Biochemist: The target is a DUF3572 family protein from Lichenihabitans, possibly just one domain of it.

Target sequence: MTKRPDMRPFATRSTAGPAALRLDAEALAATILTFLAADPDRLGDFLATSGITVDSIRDAAGQPGFATGILTFLASRDDLILELAAQERWRPEDLGTALVRLEGDRGWDGA

Starting nanobody, numbered sequentially along the chain: DVQLQASGGGSVQAGGSLRLSCVASQNPDDFLFVGWYRQVPGSQRERVALIILDIINYAGSVEGRFTISRDNAKNSIYLQMNNLKPEDSAVYYCRAYDGSDYWGQGTQVTVSS

This is the structural model for those sequences.
């Protein structure tokens, strides 16, 4: 028997990922923001990490980098990724993949 | 000192409607977000509807049936609740946040089957 049983240990296909994968960066950021607002400590962590104040967030929200900042914050917080995915009934791995894809699609690679 | 005063709760049969009101002591636009939450005994408060940076978000269980709105001239935030179900029975609280967290006293909604 020369078959390697662990050759493809993770070969599952999509189950619930389409909803998270259909959101563009701004739609996903809006979902994340409302999730953060449910808990003042989470929202406070985002504001502190991003250097945004309550007084400045309306102006920041009008800037092109705002959605990316929200995505970057969530991408750094595995605990919040799990909770948001559970809330939205997304697979956590699909949310994580969407975060990396949308952050990377910001033209860093000269695309 | 921000004050929020919620009203409009009551008893209604399933399929009915109620409109909740929350009067704030200042213009709702002065808050980062305003919203409605609900709680049944023995559970945590859960989000029903939020307005944050003009983005409106609803819990999935109420989407299509409930509508949040505000009237800045009246310093008021509303929750129109249509097609009510027994599982919507709870104490409803309005909330505002400006860096500090403010909660109304709550108003009871009871939906009979």
């Amino acid at each position: 028997m020369t078959k390697r049983p662990d050759m493809r240990p993770f070969a599952t296909r999509s189950t619930a990922g389409p909803a998270a994968l259909r959101l563009d960066a701004e739609a996903l950021a809006a979902t994340i923001l409302t999730f953060l607002a449910a808990d003042p400590d989470r929202l406070g962590d985002f504001l502190a990490t991003s250097g945004i104040t309550v007084d400045s967030i309306r102006d920041a929200a009008g800037q092109p980098g705002f959605a990316t900042g929200i995505l970057t914050f969530l991408a750094s917080r595995d605990d919040l990724i799990l909770e948001l995915a559970a809330q939205e009934r997304w697979r956590p791995e699909d949310l994580g993949t969407a975060l990396v894809r949308l952050e990377g699609d910001r033209g860093w690679d000269g695309a | 000192d921000v004050q929020l005063q919620a009203s409009g709760g009551g008893s209604v049969q399933a399929g009915g409607s109620l409109r909740l009101s929350c009067v704030a002591s200042q213009n709702p636009d002065d808050f980062l977000f305003v919203g409605w939450y609900r709680q049944v005994p023995g559970s945590q408060r859960e989000r029903v509807a939020l307005i944050i940076l003009d983005i409106i978000n609803y819990a999935g269980s109420v989407e299509g049936r409930f509508t949040i709105s505000r009237d800045n001239a009246k310093n008021s935030i509303y929750l129109q609740m249509n097609n009510l179900k027994p599982e919507d029975s709870a104490v409803y609280y309005c909330r505002a946040y400006d860096g500090s967290d403010y909660w109304g006293q709550g108003t009871q909604v009871t939906v009979s089957s």

Structural biologist: Every structure and outcome here is computed, with a prediction rather than an experiment deciding how each variant fares.

Biochemist: Does the nanobody gain or lose affinity with isoleucine 55 to valine and arginine 95 to aspartate?

Structural biologist: It loses predicted affinity, so the start remains the baseline. The substitutions shorten a CDR2 side chain and reverse a CDR3 charge, but neither design docks convincingly, so contacts cannot explain the loss.

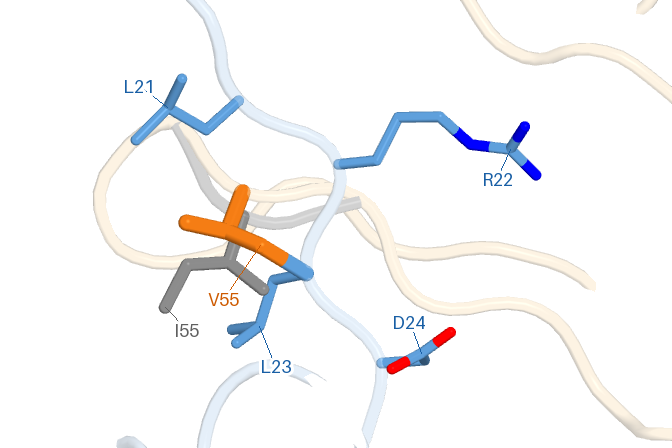
Isoleucine 55 to valine near target Leu21, Arg22, Leu23 and Asp24, with the old binder overlaid on the new pose (old side chain gray, new orange, target blue). Only one of the repeated predictions is pictured each time, with dashes for its possible hydrogen bonds; the text follows the consensus of the predictions, so the two can differ.

Biochemist: True or false: asparagine 57 to aspartate with serine 100 to asparagine would favor binding.

Structural biologist: True, by prediction, and this becomes the baseline. A credible complex emerges, with Asp57 in CDR2 resting against the target's helical Thr34, while Asn100 in CDR3 makes no consistent contact. That suggests the aspartate matters more, although the two arrive together.

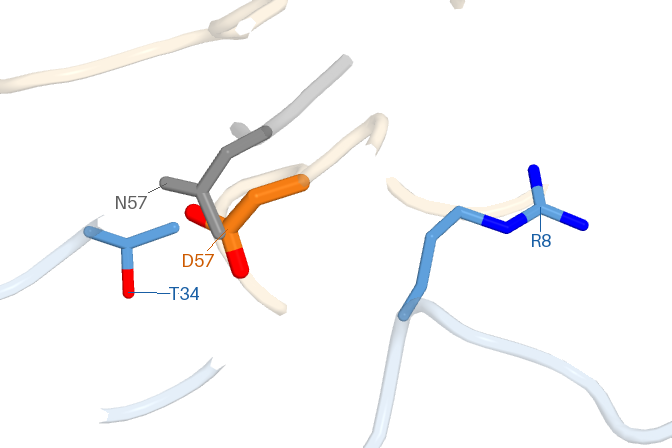
Asparagine 57 to aspartate, with target Arg8 and Thr34.

Biochemist: Does aspartate 54 to tryptophan with tyrosine 97 to methionine hurt binding?

Structural biologist: Yes, severely in the prediction, and no reliable docking remains. In the baseline, CDR2's Asp54 forms a salt bridge with target Arg58, and CDR3's Tyr97 lies against target Pro40 and Leu43. Tryptophan has no charge to offer and methionine lacks a flat ring, so either could be responsible.

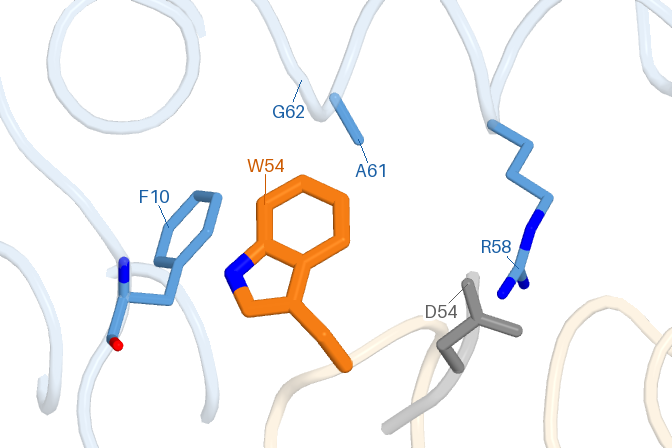
Aspartate 54 to tryptophan, with target Phe10, Arg58, Ala61 and Gly62.

Biochemist: How does affinity respond to leucine 32 to alanine and glycine 99 to glutamate?

Structural biologist: Predicted affinity falls, and the binder's placement becomes uncertain. Leu32 in CDR1 covers target Leu43 and Ile57, a hydrophobic patch that alanine may be too short to fill. Gly99 in CDR3 grazes target Val54, where glutamate would bring charge beside a nonpolar group.

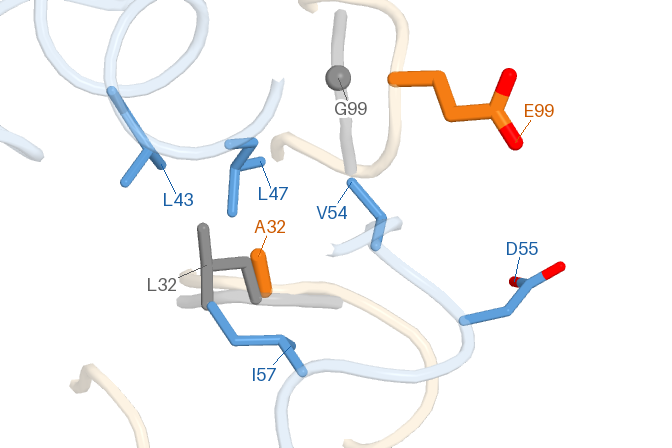
Leucine 32 to alanine and glycine 99 to glutamate, with target Leu43, Leu47, Val54, Asp55 and Ile57.

Biochemist: True or false: aspartate 30 to proline with glycine 99 to glutamine would favor binding.

Structural biologist: False; it is predicted to disfavor binding strongly, leaving no trustworthy complex. The binder's Asp30 has no lasting target contact, but proline could distort CDR1. Glutamine adds bulk where Gly99 skims target Val54, and restricts a backbone that may need glycine's freedom.

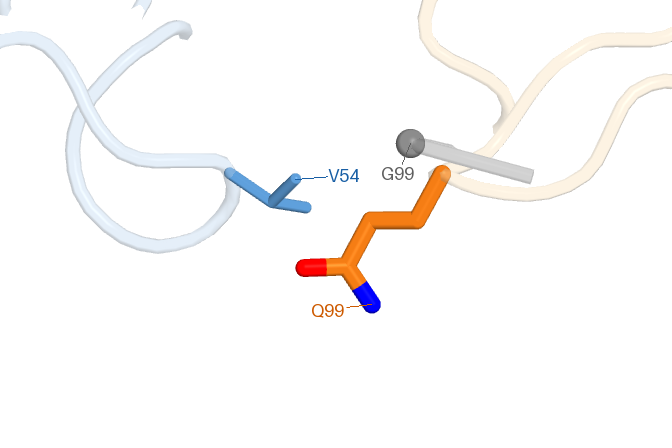
Glycine 99 to glutamine, with target Val54.

Biochemist: Is binding harmed by leucine 53 to arginine and aspartate 98 to leucine?

Structural biologist: Yes, modelled binding is far weaker and the docking unresolved. Leu53 in CDR2 nestles among target Ile57, Arg58, Ala61 and Phe66. Arginine would put positive charge in a largely nonpolar site beside another arginine, a plausible cause. CDR3's Asp98 only brushes target Val54, though its replacement may contribute.

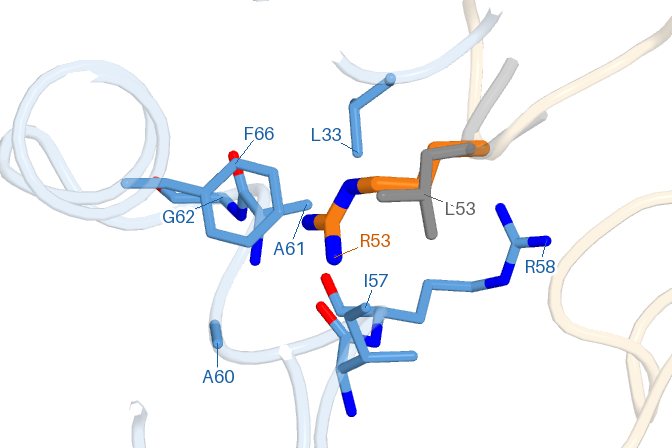
Leucine 53 to arginine, overlaid on the earlier pose, with target Ile57, Arg58, Ala61 and Phe66.

Biochemist: Is affinity gained or lost with isoleucine 52 to valine and aspartate 57 to alanine?

Structural biologist: It is lost in the prediction, along with a dependable docking. Ile52 in CDR2 leans on target Leu33, and Asp57 on target Thr34. Both substitutions trim side chains facing that helix, and alanine also removes a charge. This pair cannot separate those effects.

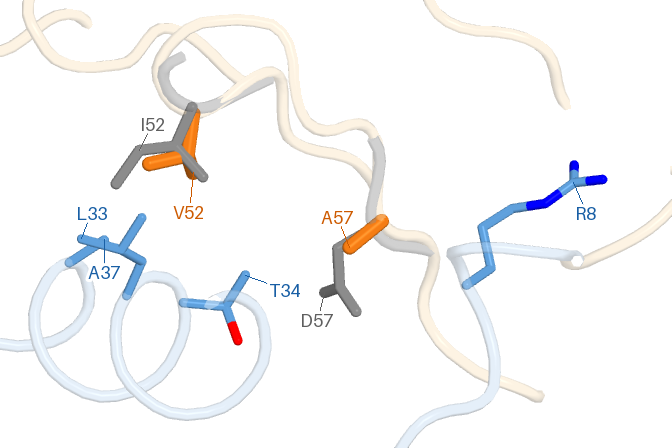
Isoleucine 52 to valine and aspartate 57 to alanine, overlaid on the earlier pose, with target Arg8, Leu33, Thr34 and Ala37.

Biochemist: True or false: aspartate 98 to tyrosine with glycine 99 to methionine would favor binding.

Structural biologist: False; computed binding drops sharply, with no settled arrangement. Both original residues touch target Val54 only lightly. Larger hydrophobic groups might seem to suit a valine, but this turn of CDR3 may lack room or depend on its original residues for shape.

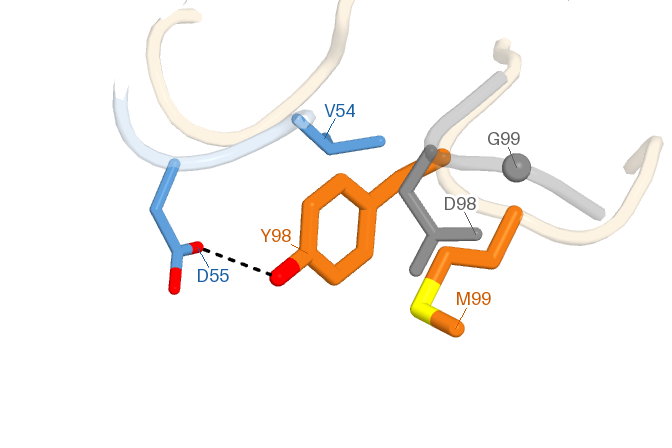
Aspartate 98 to tyrosine and glycine 99 to methionine, with target Val54 and Asp55.

Biochemist: Does aspartate 57 to isoleucine with aspartate 101 to methionine hurt binding?

Structural biologist: Yes, the predicted damage is large, and the complex becomes doubtful. Asp57 meets target Thr34, while Asp101 in CDR3 sits against target Pro40. Neither forms a salt bridge with the target, yet hydrophobic replacements fare badly, perhaps because these sites suit short polar groups.

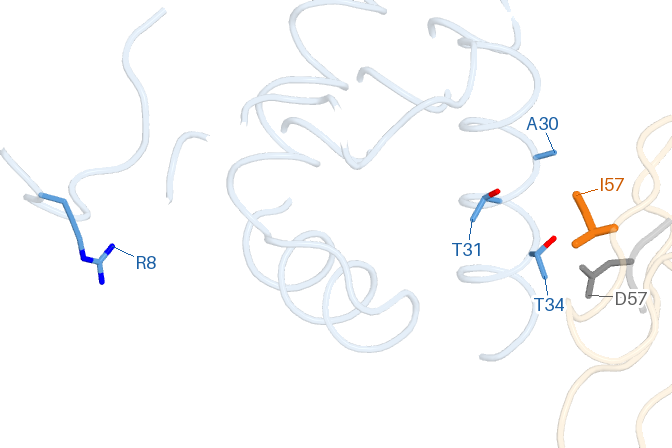
Aspartate 57 to isoleucine, with target Arg8, Ala30, Thr31 and Thr34.

Biochemist: What happens to affinity with isoleucine 52 to tryptophan and leucine 53 to isoleucine?

Structural biologist: It is predicted to fall steeply, with no clear binding mode. Tryptophan may be too bulky where Ile52 meets target Leu33. Isoleucine branches nearer the backbone than leucine, which could spoil position 53's fit against target Ile57, Arg58, Ala61 and Phe66.

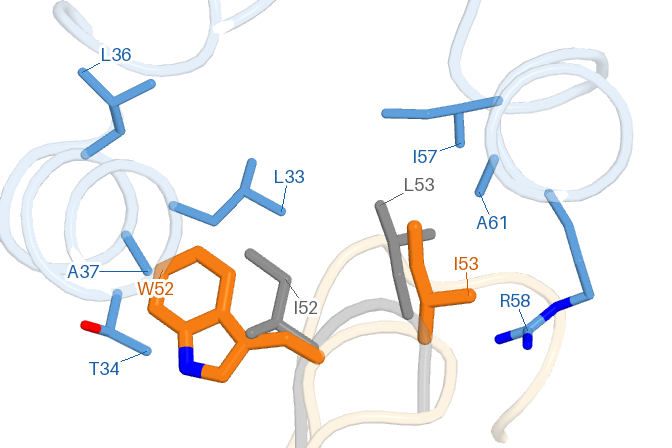
Isoleucine 52 to tryptophan and leucine 53 to isoleucine, overlaid on the earlier pose, with target Leu33, Ala37, Ile57, Arg58 and Ala61.

Biochemist: True or false: proline 28 to valine with leucine 32 to valine would favor binding.

Structural biologist: True in the prediction, and both carry into the new baseline. Leu32 contacts target Leu43 and Ile57, whereas Val32 contacts Val54 and Ile57, so a compact hydrophobic group may seat better there. Position 28 has no persistent contact either way, but removing proline could relax CDR1, so the credit is unresolved.

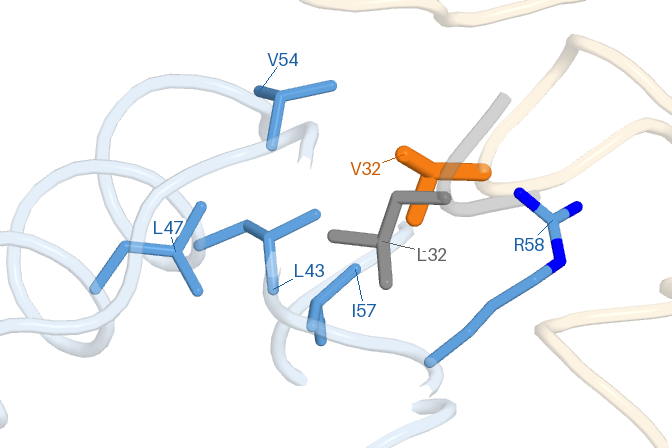
Leucine 32 to valine, with target Leu43, Leu47, Val54, Ile57 and Arg58.

Biochemist: Does binding suffer with valine 32 to threonine and glycine 99 to serine?

Structural biologist: Yes, heavily in the model, which no longer places the binder reliably. Threonine keeps valine's shape but presents a hydroxyl to nonpolar target Val54 and Ile57, probably a poor trade. Serine also replaces the flexible glycine beside that same Val54, so either could be costly.

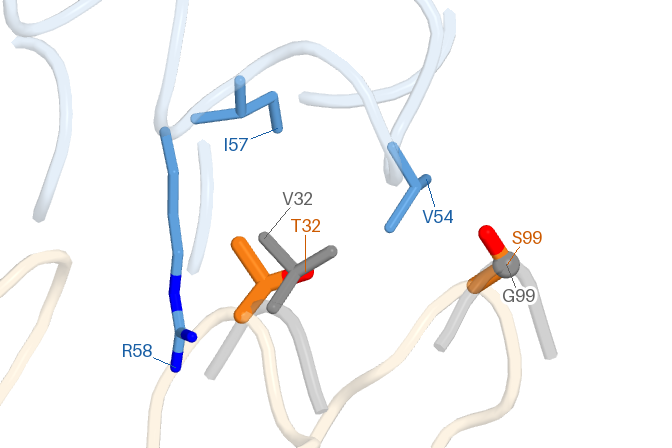
Valine 32 to threonine and glycine 99 to serine, with target Val54, Ile57 and Arg58.

Biochemist: Does the variant with aspartate 29 to glutamate and aspartate 101 to glycine gain or lose affinity?

Structural biologist: It loses predicted affinity. In CDR1, Asp29 hydrogen-bonds through its backbone to target Arg58, while Glu29 makes only glancing contact despite keeping the charge. Gly101 gives up the aspartate's contact with target Pro40. Both losses plausibly contribute.

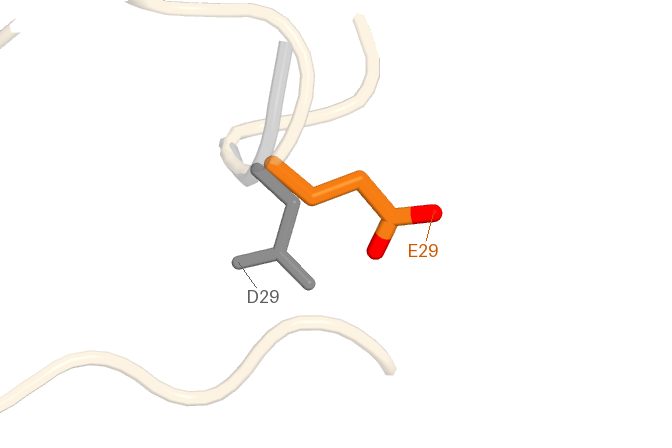
Aspartate 29 to glutamate, with the old binder overlaid on the new pose and no target residue close enough to draw.

Biochemist: True or false: aspartate 29 to glutamate with leucine 53 to tyrosine would favor binding.

Structural biologist: False; it is expected to disfavor binding greatly, and the docking is unconvincing. Glutamate again puts the backbone hydrogen bond to target Arg58 at risk. Tyrosine may also overfill the space Leu53 occupies against target Ile57, Arg58 and Phe66.

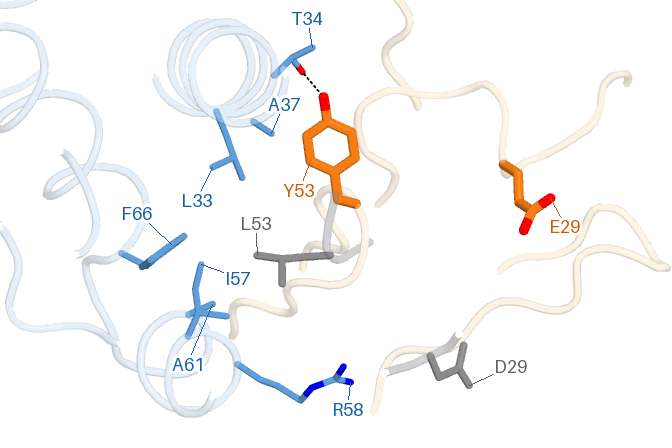
Leucine 53 to tyrosine and aspartate 29 to glutamate, with target Leu33, Ile57, Arg58, Ala61 and Phe66.

Biochemist: Does isoleucine 52 to valine with glycine 99 to histidine hurt binding?

Structural biologist: Yes, the computed loss is large, with no well-defined complex. Valine removes just one carbon from the side chain meeting target Leu33, while histidine adds a ring beside target Val54. Every variant replacing Gly99 so far fares worse, which casts suspicion on histidine without isolating it.

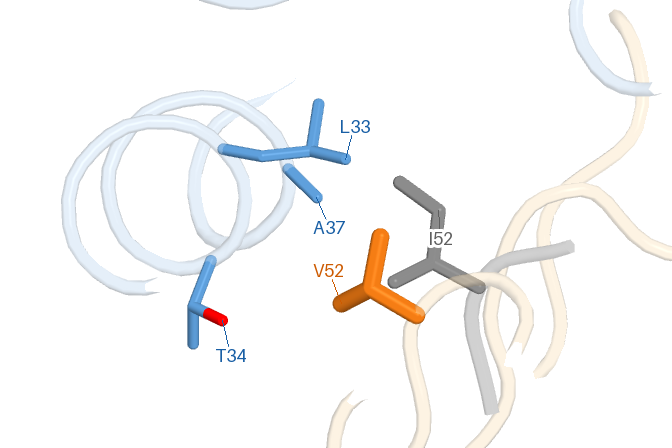
Isoleucine 52 to valine, with target Leu33, Thr34 and Ala37.

Biochemist: Which way does affinity move with phenylalanine 31 to aspartate and aspartate 57 to glutamine?

Structural biologist: Far downward in the prediction, and the binder's position is unclear. Phe31 hydrogen-bonds to target Arg58 through its backbone, so its ring may serve to hold CDR1 in shape, something aspartate would do poorly. Glutamine lengthens and neutralizes the side chain against target Thr34.

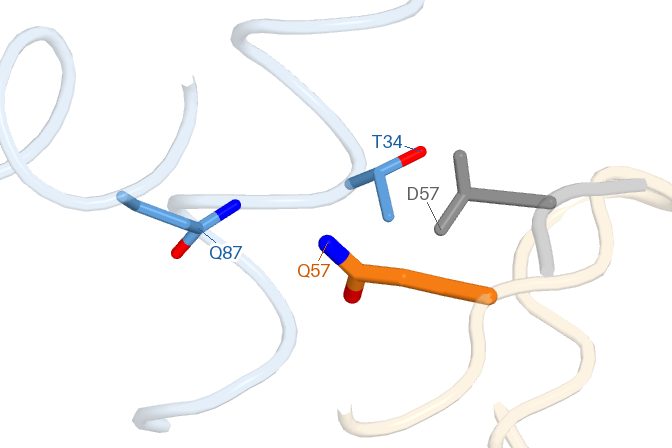
Aspartate 57 to glutamine, with target Thr34 and Gln87.

Biochemist: True or false: tyrosine 97 to valine with aspartate 101 to methionine would favor binding.

Structural biologist: False; modelled binding is much poorer, without a credible docking. Tyr97 spans target Pro40 and Leu43, which valine probably cannot do, and Asp101 also rests on Pro40. Both CDR3 contacts with that proline are altered at once.

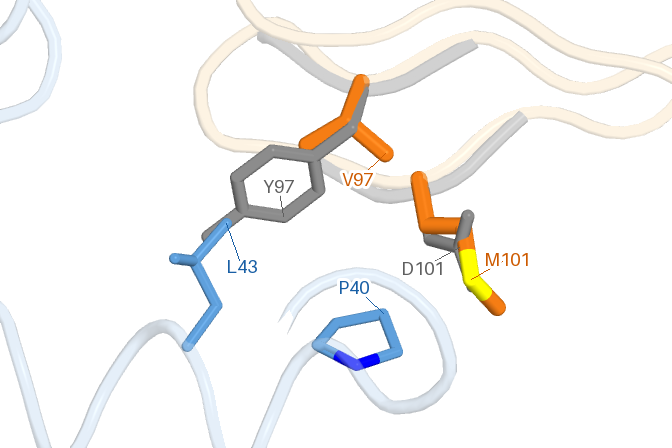
Tyrosine 97 to valine and aspartate 101 to methionine, overlaid on the earlier pose, with target Pro40 and Leu43.

Biochemist: Is binding harmed by phenylalanine 33 to valine and isoleucine 52 to valine?

Structural biologist: No, it is predicted to improve greatly, and both substitutions are kept. Phe33 in CDR1 presses on target Ala37 and Leu43, which Val33 only skims. Yet Val52 reaches target Leu33, Thr34 and Ala37, where isoleucine meets only Leu33. The binder's framework Tyr37 gains a hydrogen bond to the target's Ala38 backbone, and its Leu50 and Ile55 gain contacts with Ala38 and Thr34, respectively.

Less bulk may let the helix settle closer. Val52 also appears in two weaker variants, so its effect seems to depend on its partner, and neither valine earns sole credit.

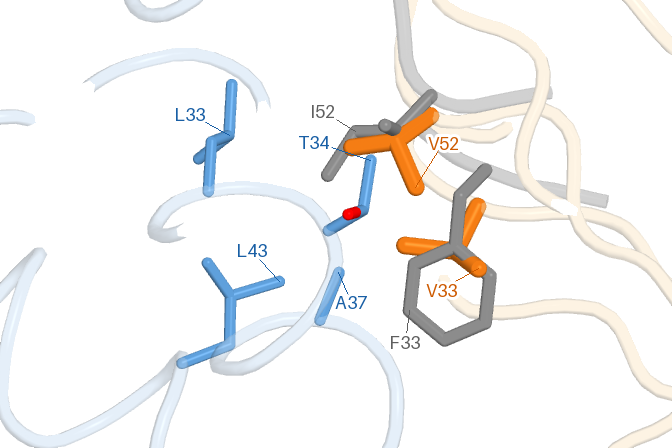
Isoleucine 52 to valine and phenylalanine 33 to valine, with target Leu33, Thr34, Ala37 and Leu43.

Biochemist: Which design is best overall?

Structural biologist: That last variant, with a confidently modelled interface and far better predicted binding than the start. It carries Val28, Val32, Val33, Val52, Asp57 and Asn100.

Final sequence: DVQLQASGGGSVQAGGSLRLSCVASQNVDDFVVVGWYRQVPGSQRERVALIVLDIIDYAGSVEGRFTISRDNAKNSIYLQMNNLKPEDSAVYYCRAYDGNDYWGQGTQVTVSS

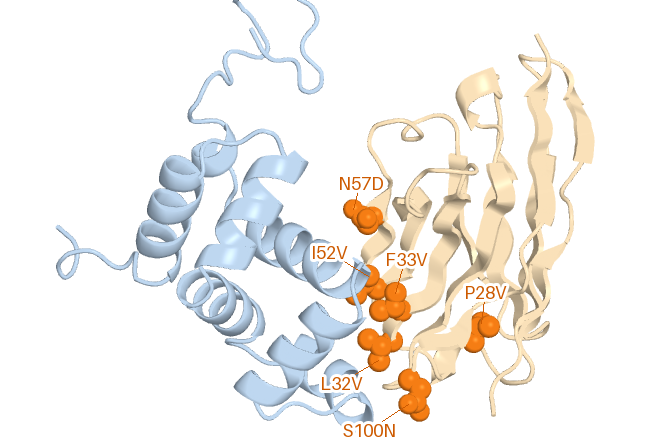
The final complex, with the target pale blue, the binder pale orange and side chains differing from the start as orange spheres.

Biochemist: What does this target want from a binder?

Structural biologist: The predictions favor modest hydrophobic side chains against its helices. The binder's Leu50, Val52 and Ile55 cover the target helix from Ala30 to Ala38, helped by a small Val33 and a short, acidic Asp57 at target Thr34. Binder Val32 and Leu53 share the target's Val54, Ile57 and Arg58, while aromatic Tyr97 covers target Leu43 and Val54.

Polar contacts complete the fit. The backbones of binder Asp29 and Phe31 hydrogen-bond to target Arg58. Binder Tyr37 and Arg95 bond to the target backbone at Ala38 and Ala37, respectively, and Arg95 and Asp101 flank target Pro40. The binder's Arg70 lies near target Arg58, a possible repulsion left untested.

Because substitutions come in pairs, the cautions are inferences. The predictions argue against replacing the binder's Gly99 or its aspartates at 29, 57 and 101, losing the ring at 97, making 32 tiny or polar, or putting bulk at 52 and bulk or charge at 53. They favor a close fit over larger side chains.